Side-chain choices for a minibinder against MoeZ

A glutamine stands out among the glycines and small hydrophobic residues of one helix in the target, the putative adenylyltransferase/sulfurtransferase MoeZ from Alphaproteobacteria. A 63-residue minibinder is modelled against this helix and the nearby strands. Every structure and binding outcome here is a computer prediction, with nothing measured.

Target: MSLSNLQRQVIHDSGTIGEKKVASAAAAVRRINPHVAVETHDLRLGADNAAALVATYDIVVDGSDNFTTRYLLADVCAAERRPLVSAAIGAFDGSLTVLTPYETDAAGRPNPGYRDLFPEPPPAGTVPTCAEAGVIGVLPGILGSLQAMEVIKLVCGIGEPLVGRLLLVDALSMRFETIRYKARRTAAESA

Starting binder: SNKFLFVFVEAKGSGPQIKVLLIADDDDDDDELAAVSFPKQSLKNSVNGDDDDDEFVLRFEFS

Predicted starting complex, target first:
Amino acid sequence: MSLSNLQRQVIHDSGTIGEKKVASAAAAVRRINPHVAVETHDLRLGADNAAALVATYDIVVDGSDNFTTRYLLADVCAAERRPLVSAAIGAFDGSLTVLTPYETDAAGRPNPGYRDLFPEPPPAGTVPTCAEAGVIGVLPGILGSLQAMEVIKLVCGIGEPLVGRLLLVDALSMRFETIRYKARRTAAESA
Amino acid sequence: SNKFLFVFVEAKGSGPQIKVLLIADDDDDDDELAAVSFPKQSLKNSVNGDDDDDEFVLRFEFS
Repeated sequence: MSLSNLQRQVIHDSGTIGEKKVASAAAAVRRINPHVAVETHDLRLGADNAAALVATYDIVVDGSDNFTTRYLLADVCAAERRPLVSAAIGAFDGSLTVLTPYETDAAGRPNPGYRDLFPEPPPAGTVPTCAEAGVIGVLPGILGSLQAMEVIKLVCGIGEPLVGRLLLVDALSMRFETIRYKARRTAAESA
Repeated sequence: SNKFLFVFVEAKGSGPQIKVLLIADDDDDDDELAAVSFPKQSLKNSVNGDDDDDEFVLRFEFS
């Protein structure tokens, strides 16, 4: 009982701090290194603004904790032809993939999109958020660093970005597994 | 828990900038957006080991 409450309080405190902290975090980064350009956007991302916003960037990194945002970004980045580095985090596990569905692989086949892996979001309220389930605090750092490495691979044209591959991280066992997935037509087309 | 993504990038030089949009959210279902830009050549130089005294760190950290 007390240990589980303590873990929950730490996660909640981190979330509360992070919730207040976008502008404060940008200011702290500038104080540590004034050569870093950091810009924040105080807006709610939605279908009415996401395309215009995404179009001004070269790469989008998604670490959001809600399926509405994940599917919106997947659809918008595909339409705007922007790479999307998508990670999801559970209590002790996480996943990571790179989405460039507007391109083809070396064999000329279409790269898969987010909906080829996850065709529809789960029903609302059936999958807990990170705030509801709790996340061990080191795991976001691990997944964020892996996302940064995918960005480096994309920008520098080195290595093998996780296109058509989903990295699964089990932090309790420290096992890493890559699953391949492919573009396919939707259920409305051939089911 | 809330996700906050901080990126430390020390960029050297001018030239074409790479702009990265980072999306996280907080417990109140609001999306939090940060953007980072850095010169493309500075990242490439760091990967190749061409910048002896420069620190170039690209790191995303969820809170």

The binder's second strand pairs with the target backbone from D58 to S64, its third runs along target E39 and H41, and its C-terminal phenylalanines rest against that glutamine, Q147. Replacements are always in the binder, and the starting design is the first running best.

Step 1 is S1M/R59S. S1 only grazes target D65 and A131, and R59 does the same to target S145 and A148. The pair is predicted to leave an equally good binder, so it is not kept. The new residues are just as peripheral, which probably explains the tie.

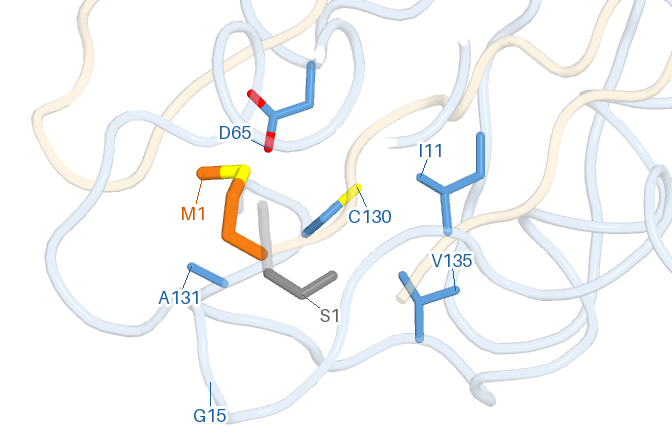
S1M near target D65 and A131, with the old side chain gray, the new one orange and target residues blue. In every panel, a dashed line is a polar contact in that particular model; the text goes by what most predictions agree on, which may be fewer bonds.

Step 2 is A34F/F60M. A34 skims target E39 and T40, while F60 lies against target V61, G144, Q147, A148 and V151. If these replacements were made, binding would probably be about the same, and neither is kept. The variant cannot be placed reliably, so the tie says little about methionine here.

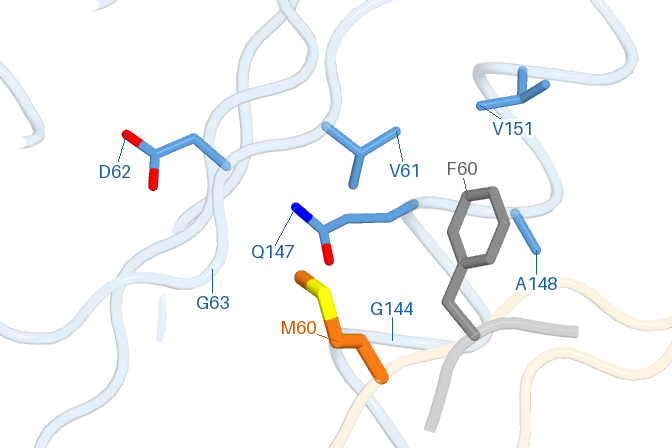
F60M with target V61, G144, Q147 and A148.

Step 3 is I23F/V47Y. I23 pairs with the target backbone and touches target L73, and V47, in the binder's helix, meets target I158. Applied to this binder, they yield a looser predicted binder and are dropped. The pose is uncertain, though either ring might crowd a spot held by a smaller, branched side chain.

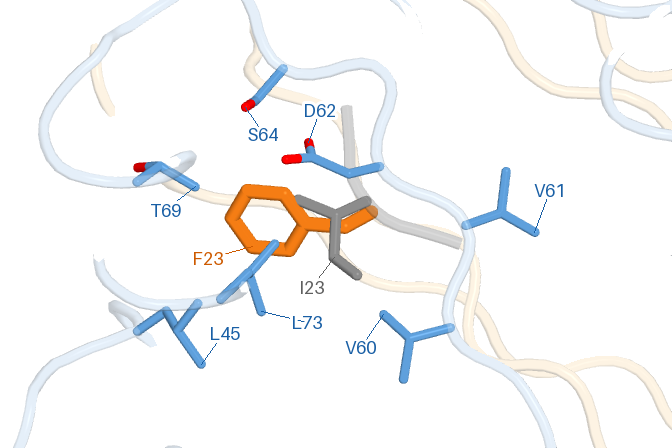
I23F with target L45, V61 and L73.

Step 4 is D31H/E61L. D31 touches target L45 and hydrogen-bonds to target T69, while E61 has no lasting contact. The pair makes predicted binding no different and is set aside. H31 keeps those contacts and adds a bond to the target L45 backbone, and L61 reaches target I11 and A25. The pose moves and binder F8 leaves target V29, perhaps offsetting the gains.

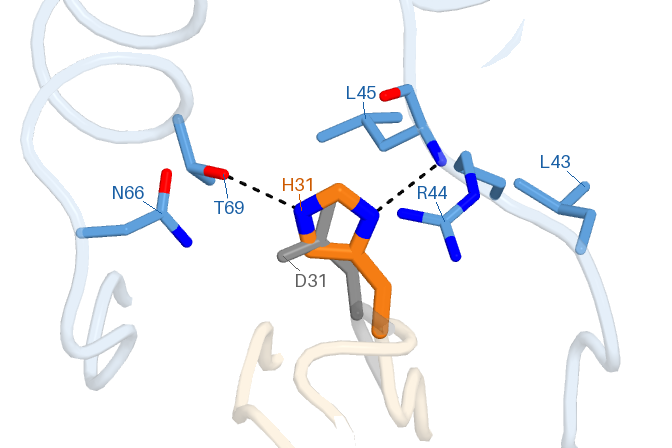
D31H with target L45, N66 and T69.

Step 5 is D26N/L33I. D26 has no consistent partner, while L33 pairs with target H41 and touches target L43. This leaves an equally good binder in the model, so the start remains the running best. N26 reaches target N66 and T69, and I33 adds target L45 and L53. However, binder F8 and F62 lose target V29 and P140 respectively, so the changes may cancel.

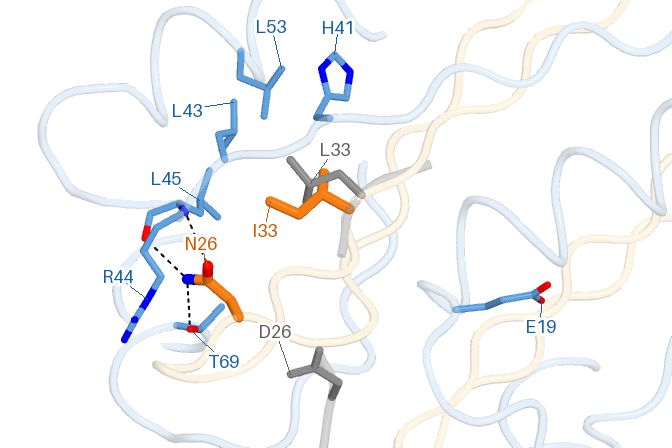
L33I and D26N with target H41, L43, L45, L53 and T69.

Step 6 is F8W/F62W. F8 touches target V29, and F62 covers target G63, I89, P140, G144 and Q147. With both replaced, binding would probably be improved, and this becomes the running best. In a shifted pose, W8 meets target Q9, while W62 lies on target V61, D62 and G63 and hydrogen-bonds to Q147. Tryptophan offers a ring NH that phenylalanine lacks, a plausible advantage beside a glutamine, although W8 may contribute too.

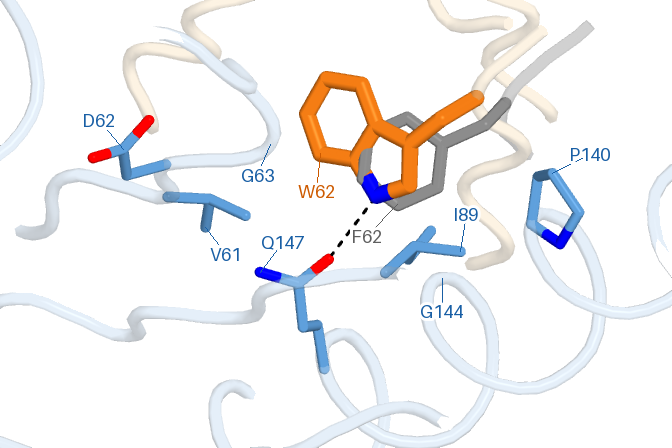
F62W with target V61, D62, G63 and Q147.

Step 7 is V7M/A35H/W62R. V7 brushes target I11 and V29, A35 pairs with target E39 and touches Y57, and W62 holds its bond to target Q147. Together they yield a far looser predicted binder and are discarded. No dependable pose emerges. Trading a broad ring for a flexible, charged chain at 62 is one possible cause.

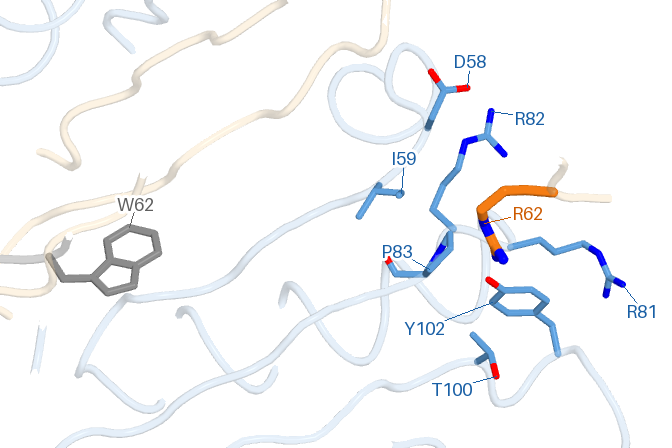
W62R, laid onto the earlier design's pose, with target D58, I59, R81 and R82.

Step 8 is F4R/I23V/A35D. F4 touches target K21, I23 now contacts target L45 and L73, and A35 still sits against target Y57. The set makes predicted binding stronger and is carried forward. R4 has no stable partner, and V23 gives up target L45 but keeps L73 and the backbone pairing. D35 hydrogen-bonds to target H41 and Y57, which may outweigh its closeness to the like-charged target E39. The replacements share the credit.

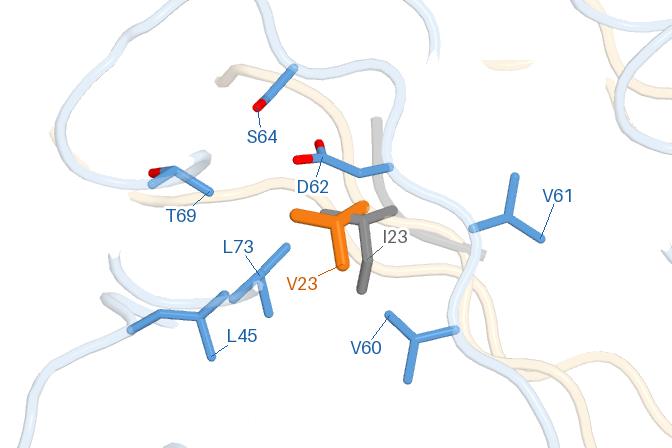
I23V with target L45, V61 and L73.

Step 9 is V20I/F60W. V20 rests on target I59, and F60 on target V61, G144, Q147 and A148. The pair leaves a stronger predicted binder, the new running best. I20 keeps the same partner, while W60 retains the packing and adds hydrogen bonds to target Q147 and the G144 backbone. A ring that can also donate a hydrogen bond seems to suit this patch. The pose also shifts, bringing binder F6 and W8 onto target H35, so the gain may have several sources.

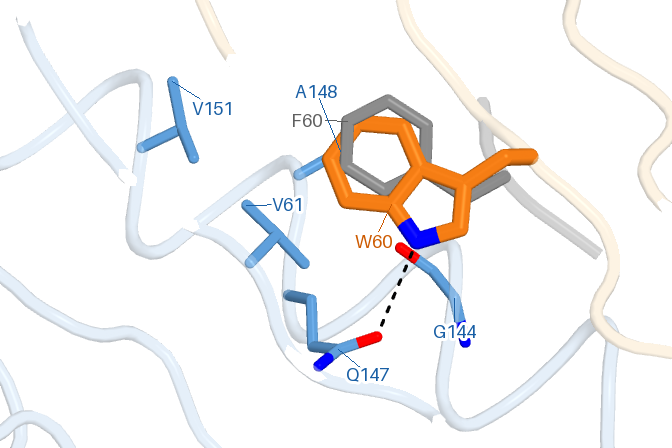
F60W with target V61, G144, Q147 and A148.

Step 10 is V36Y/W60Y. V36 makes no regular contact, whereas W60 both packs and hydrogen-bonds at the target helix. If these were made, binding would probably be severely compromised, so they are left out. The model finds no convincing pose. Tyrosine's hydroxyl may be badly placed to stand in for the indole NH, or the added bulk at 36 may interfere.

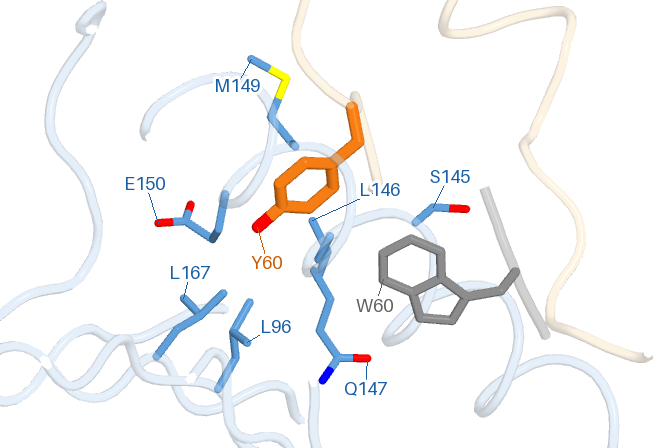
W60Y, laid onto the earlier design's pose, with target S145, L146 and Q147.

Step 11 is W8A/V47F/R59N. W8 leans on target H35, V47 touches target I158, and R59 hardly reaches target S145 and A148. These yield a much looser binder in the prediction and are not retained. Without a trustworthy pose, the lost ring at 8 and the added ring at 47 are both only suspects.

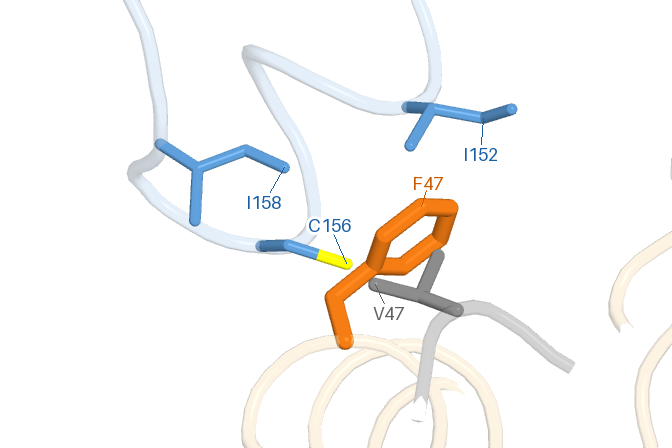
V47F with target I152, C156 and I158.

Step 12 is E10R/A24S. E10 lies against target R31, and A24 just reaches target S64. The pair makes predicted binding far weaker and is dropped. R10 leaves target R31 and only grazes V36, while S24 stays marginal. The pose shifts, separating binder V7 and W8 from target V38 and H35. Repulsion between the arginines is a reasonable guess.

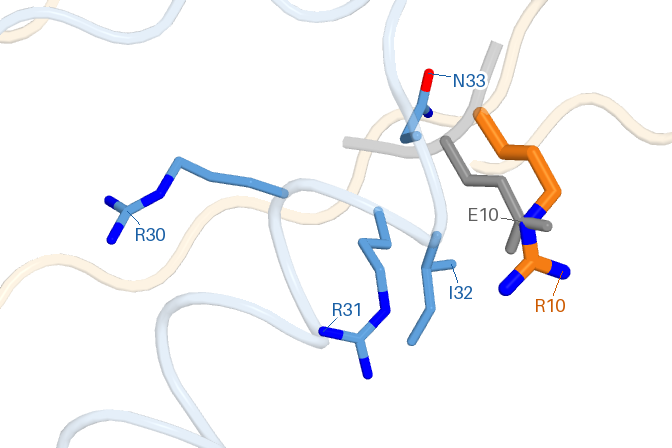
E10R with target R30, R31 and N33.

Step 13 is S1H/L22G/D31S. S1 has no steady partner, L22 touches target V61, and D31 bonds to target T69 and the backbone of target L43 and L45. The set is expected to leave a much weaker binder and is not kept. The pose is unresolved, but glycine removes a hydrophobic side chain and tends to destabilize strands, and serine may not reach aspartate's partners.

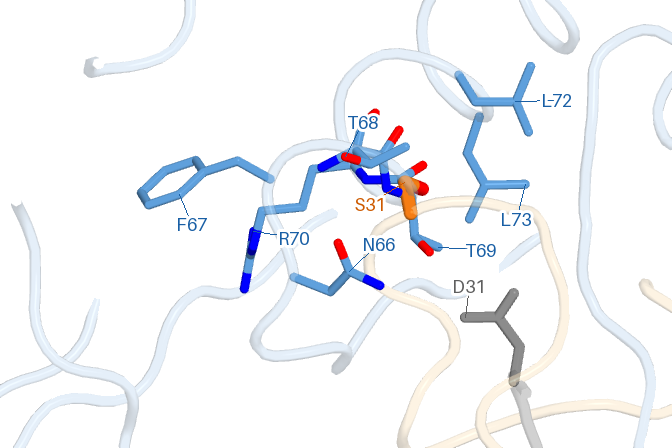
D31S, laid onto the earlier design's pose, with target N66, T69 and L73.

Step 14 is V9F/Q17F. V9 has no persistent contact, and Q17 barely meets target D58. With both replaced, binding would probably be badly compromised, so the running best stands. There is no reliable pose, and the old contacts do not explain the loss.

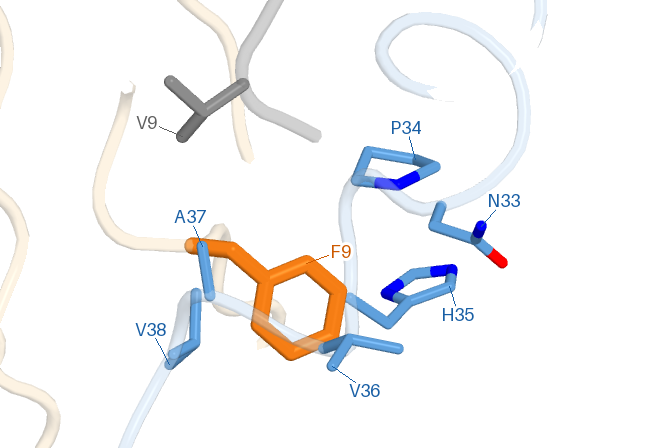
V9F, laid onto the earlier design's pose, with target H35, V36 and V38.

Step 15 is V7I/W60F. V7 touches target V38, and W60 bonds to target G144 and Q147. Applied here, they yield a looser predicted binder and are dropped. I7 keeps its partner, and F60 packs against the same residues as W60 but loses the hydrogen bonds. The pose shifts, and binder F6 and W8 leave target H35. This largely mirrors step 9, supporting a role for the indole NH without isolating it.

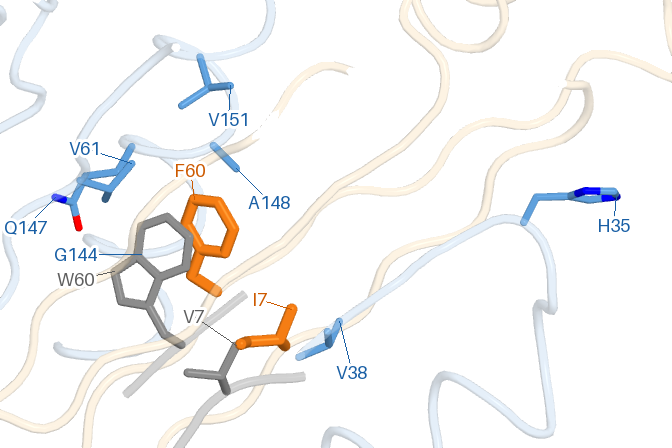
W60F and V7I with target V38, V61, G144 and Q147.

Step 16 is L43I/W60T. Binder L43 sits among target I152, V155 and C156, and W60 spans target V61 to A148 across the strand and helix. The pair makes predicted binding far weaker and is discarded. No firm pose is found. Threonine is probably too small to cover the patch, and branching at 43 may also strain the binder's helix.

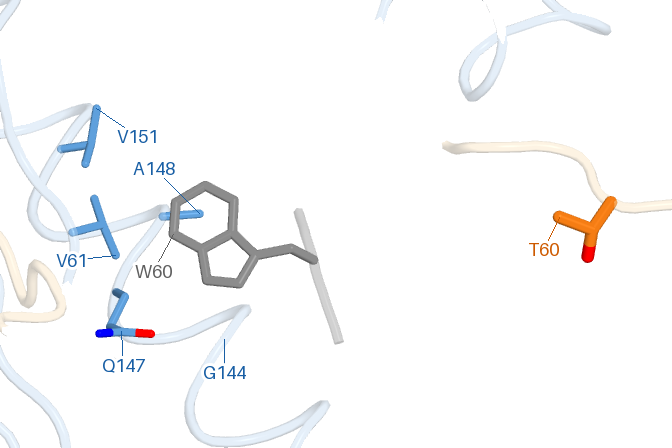
W60T, laid onto the earlier design's pose, with target V61, G144, Q147 and A148.

The overall best is the design from step 9, carrying F4R/F8W/V20I/I23V/A35D/F60W/F62W. It is predicted to bind far better than the start, and its modelled interface is confident.

Final binder: SNKRLFVWVEAKGSGPQIKILLVADDDDDDDELADVSFPKQSLKNSVNGDDDDDEFVLRWEWS

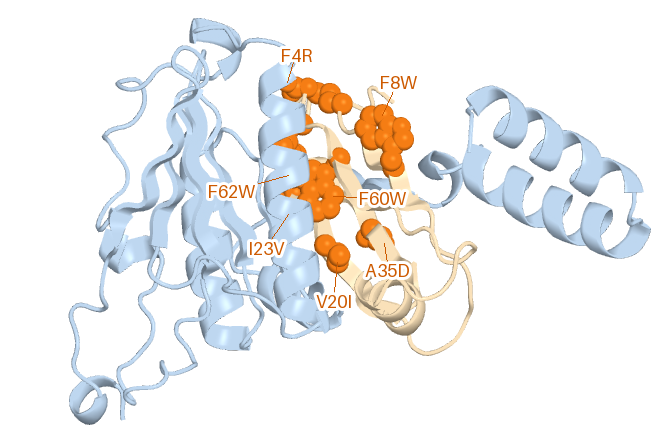
The final complex, with the target pale blue, the binder pale orange and side chains that differ from the start as orange spheres.

The predictions favor tryptophans at binder positions 60 and 62, packing around target V61 and hydrogen-bonding to target Q147. They favor a second strand that pairs with target D58 to S64, with aliphatic side chains at binder positions 20 to 23. Binder L43 and V47 cover the hydrophobic patch from target I152 to I158. At the edges, the favored design has aromatics at 6 and 8 against target H35, glutamate at 10 beside target R31, and aspartates at 31 and 35 bonding to target T69 and Y57.

The predictions argue against giving up either C-terminal tryptophan, placing rings at 23 or 47, putting glycine at 22, or facing target R31 with arginine. Each of these came with other replacements, so the individual warnings remain inferences.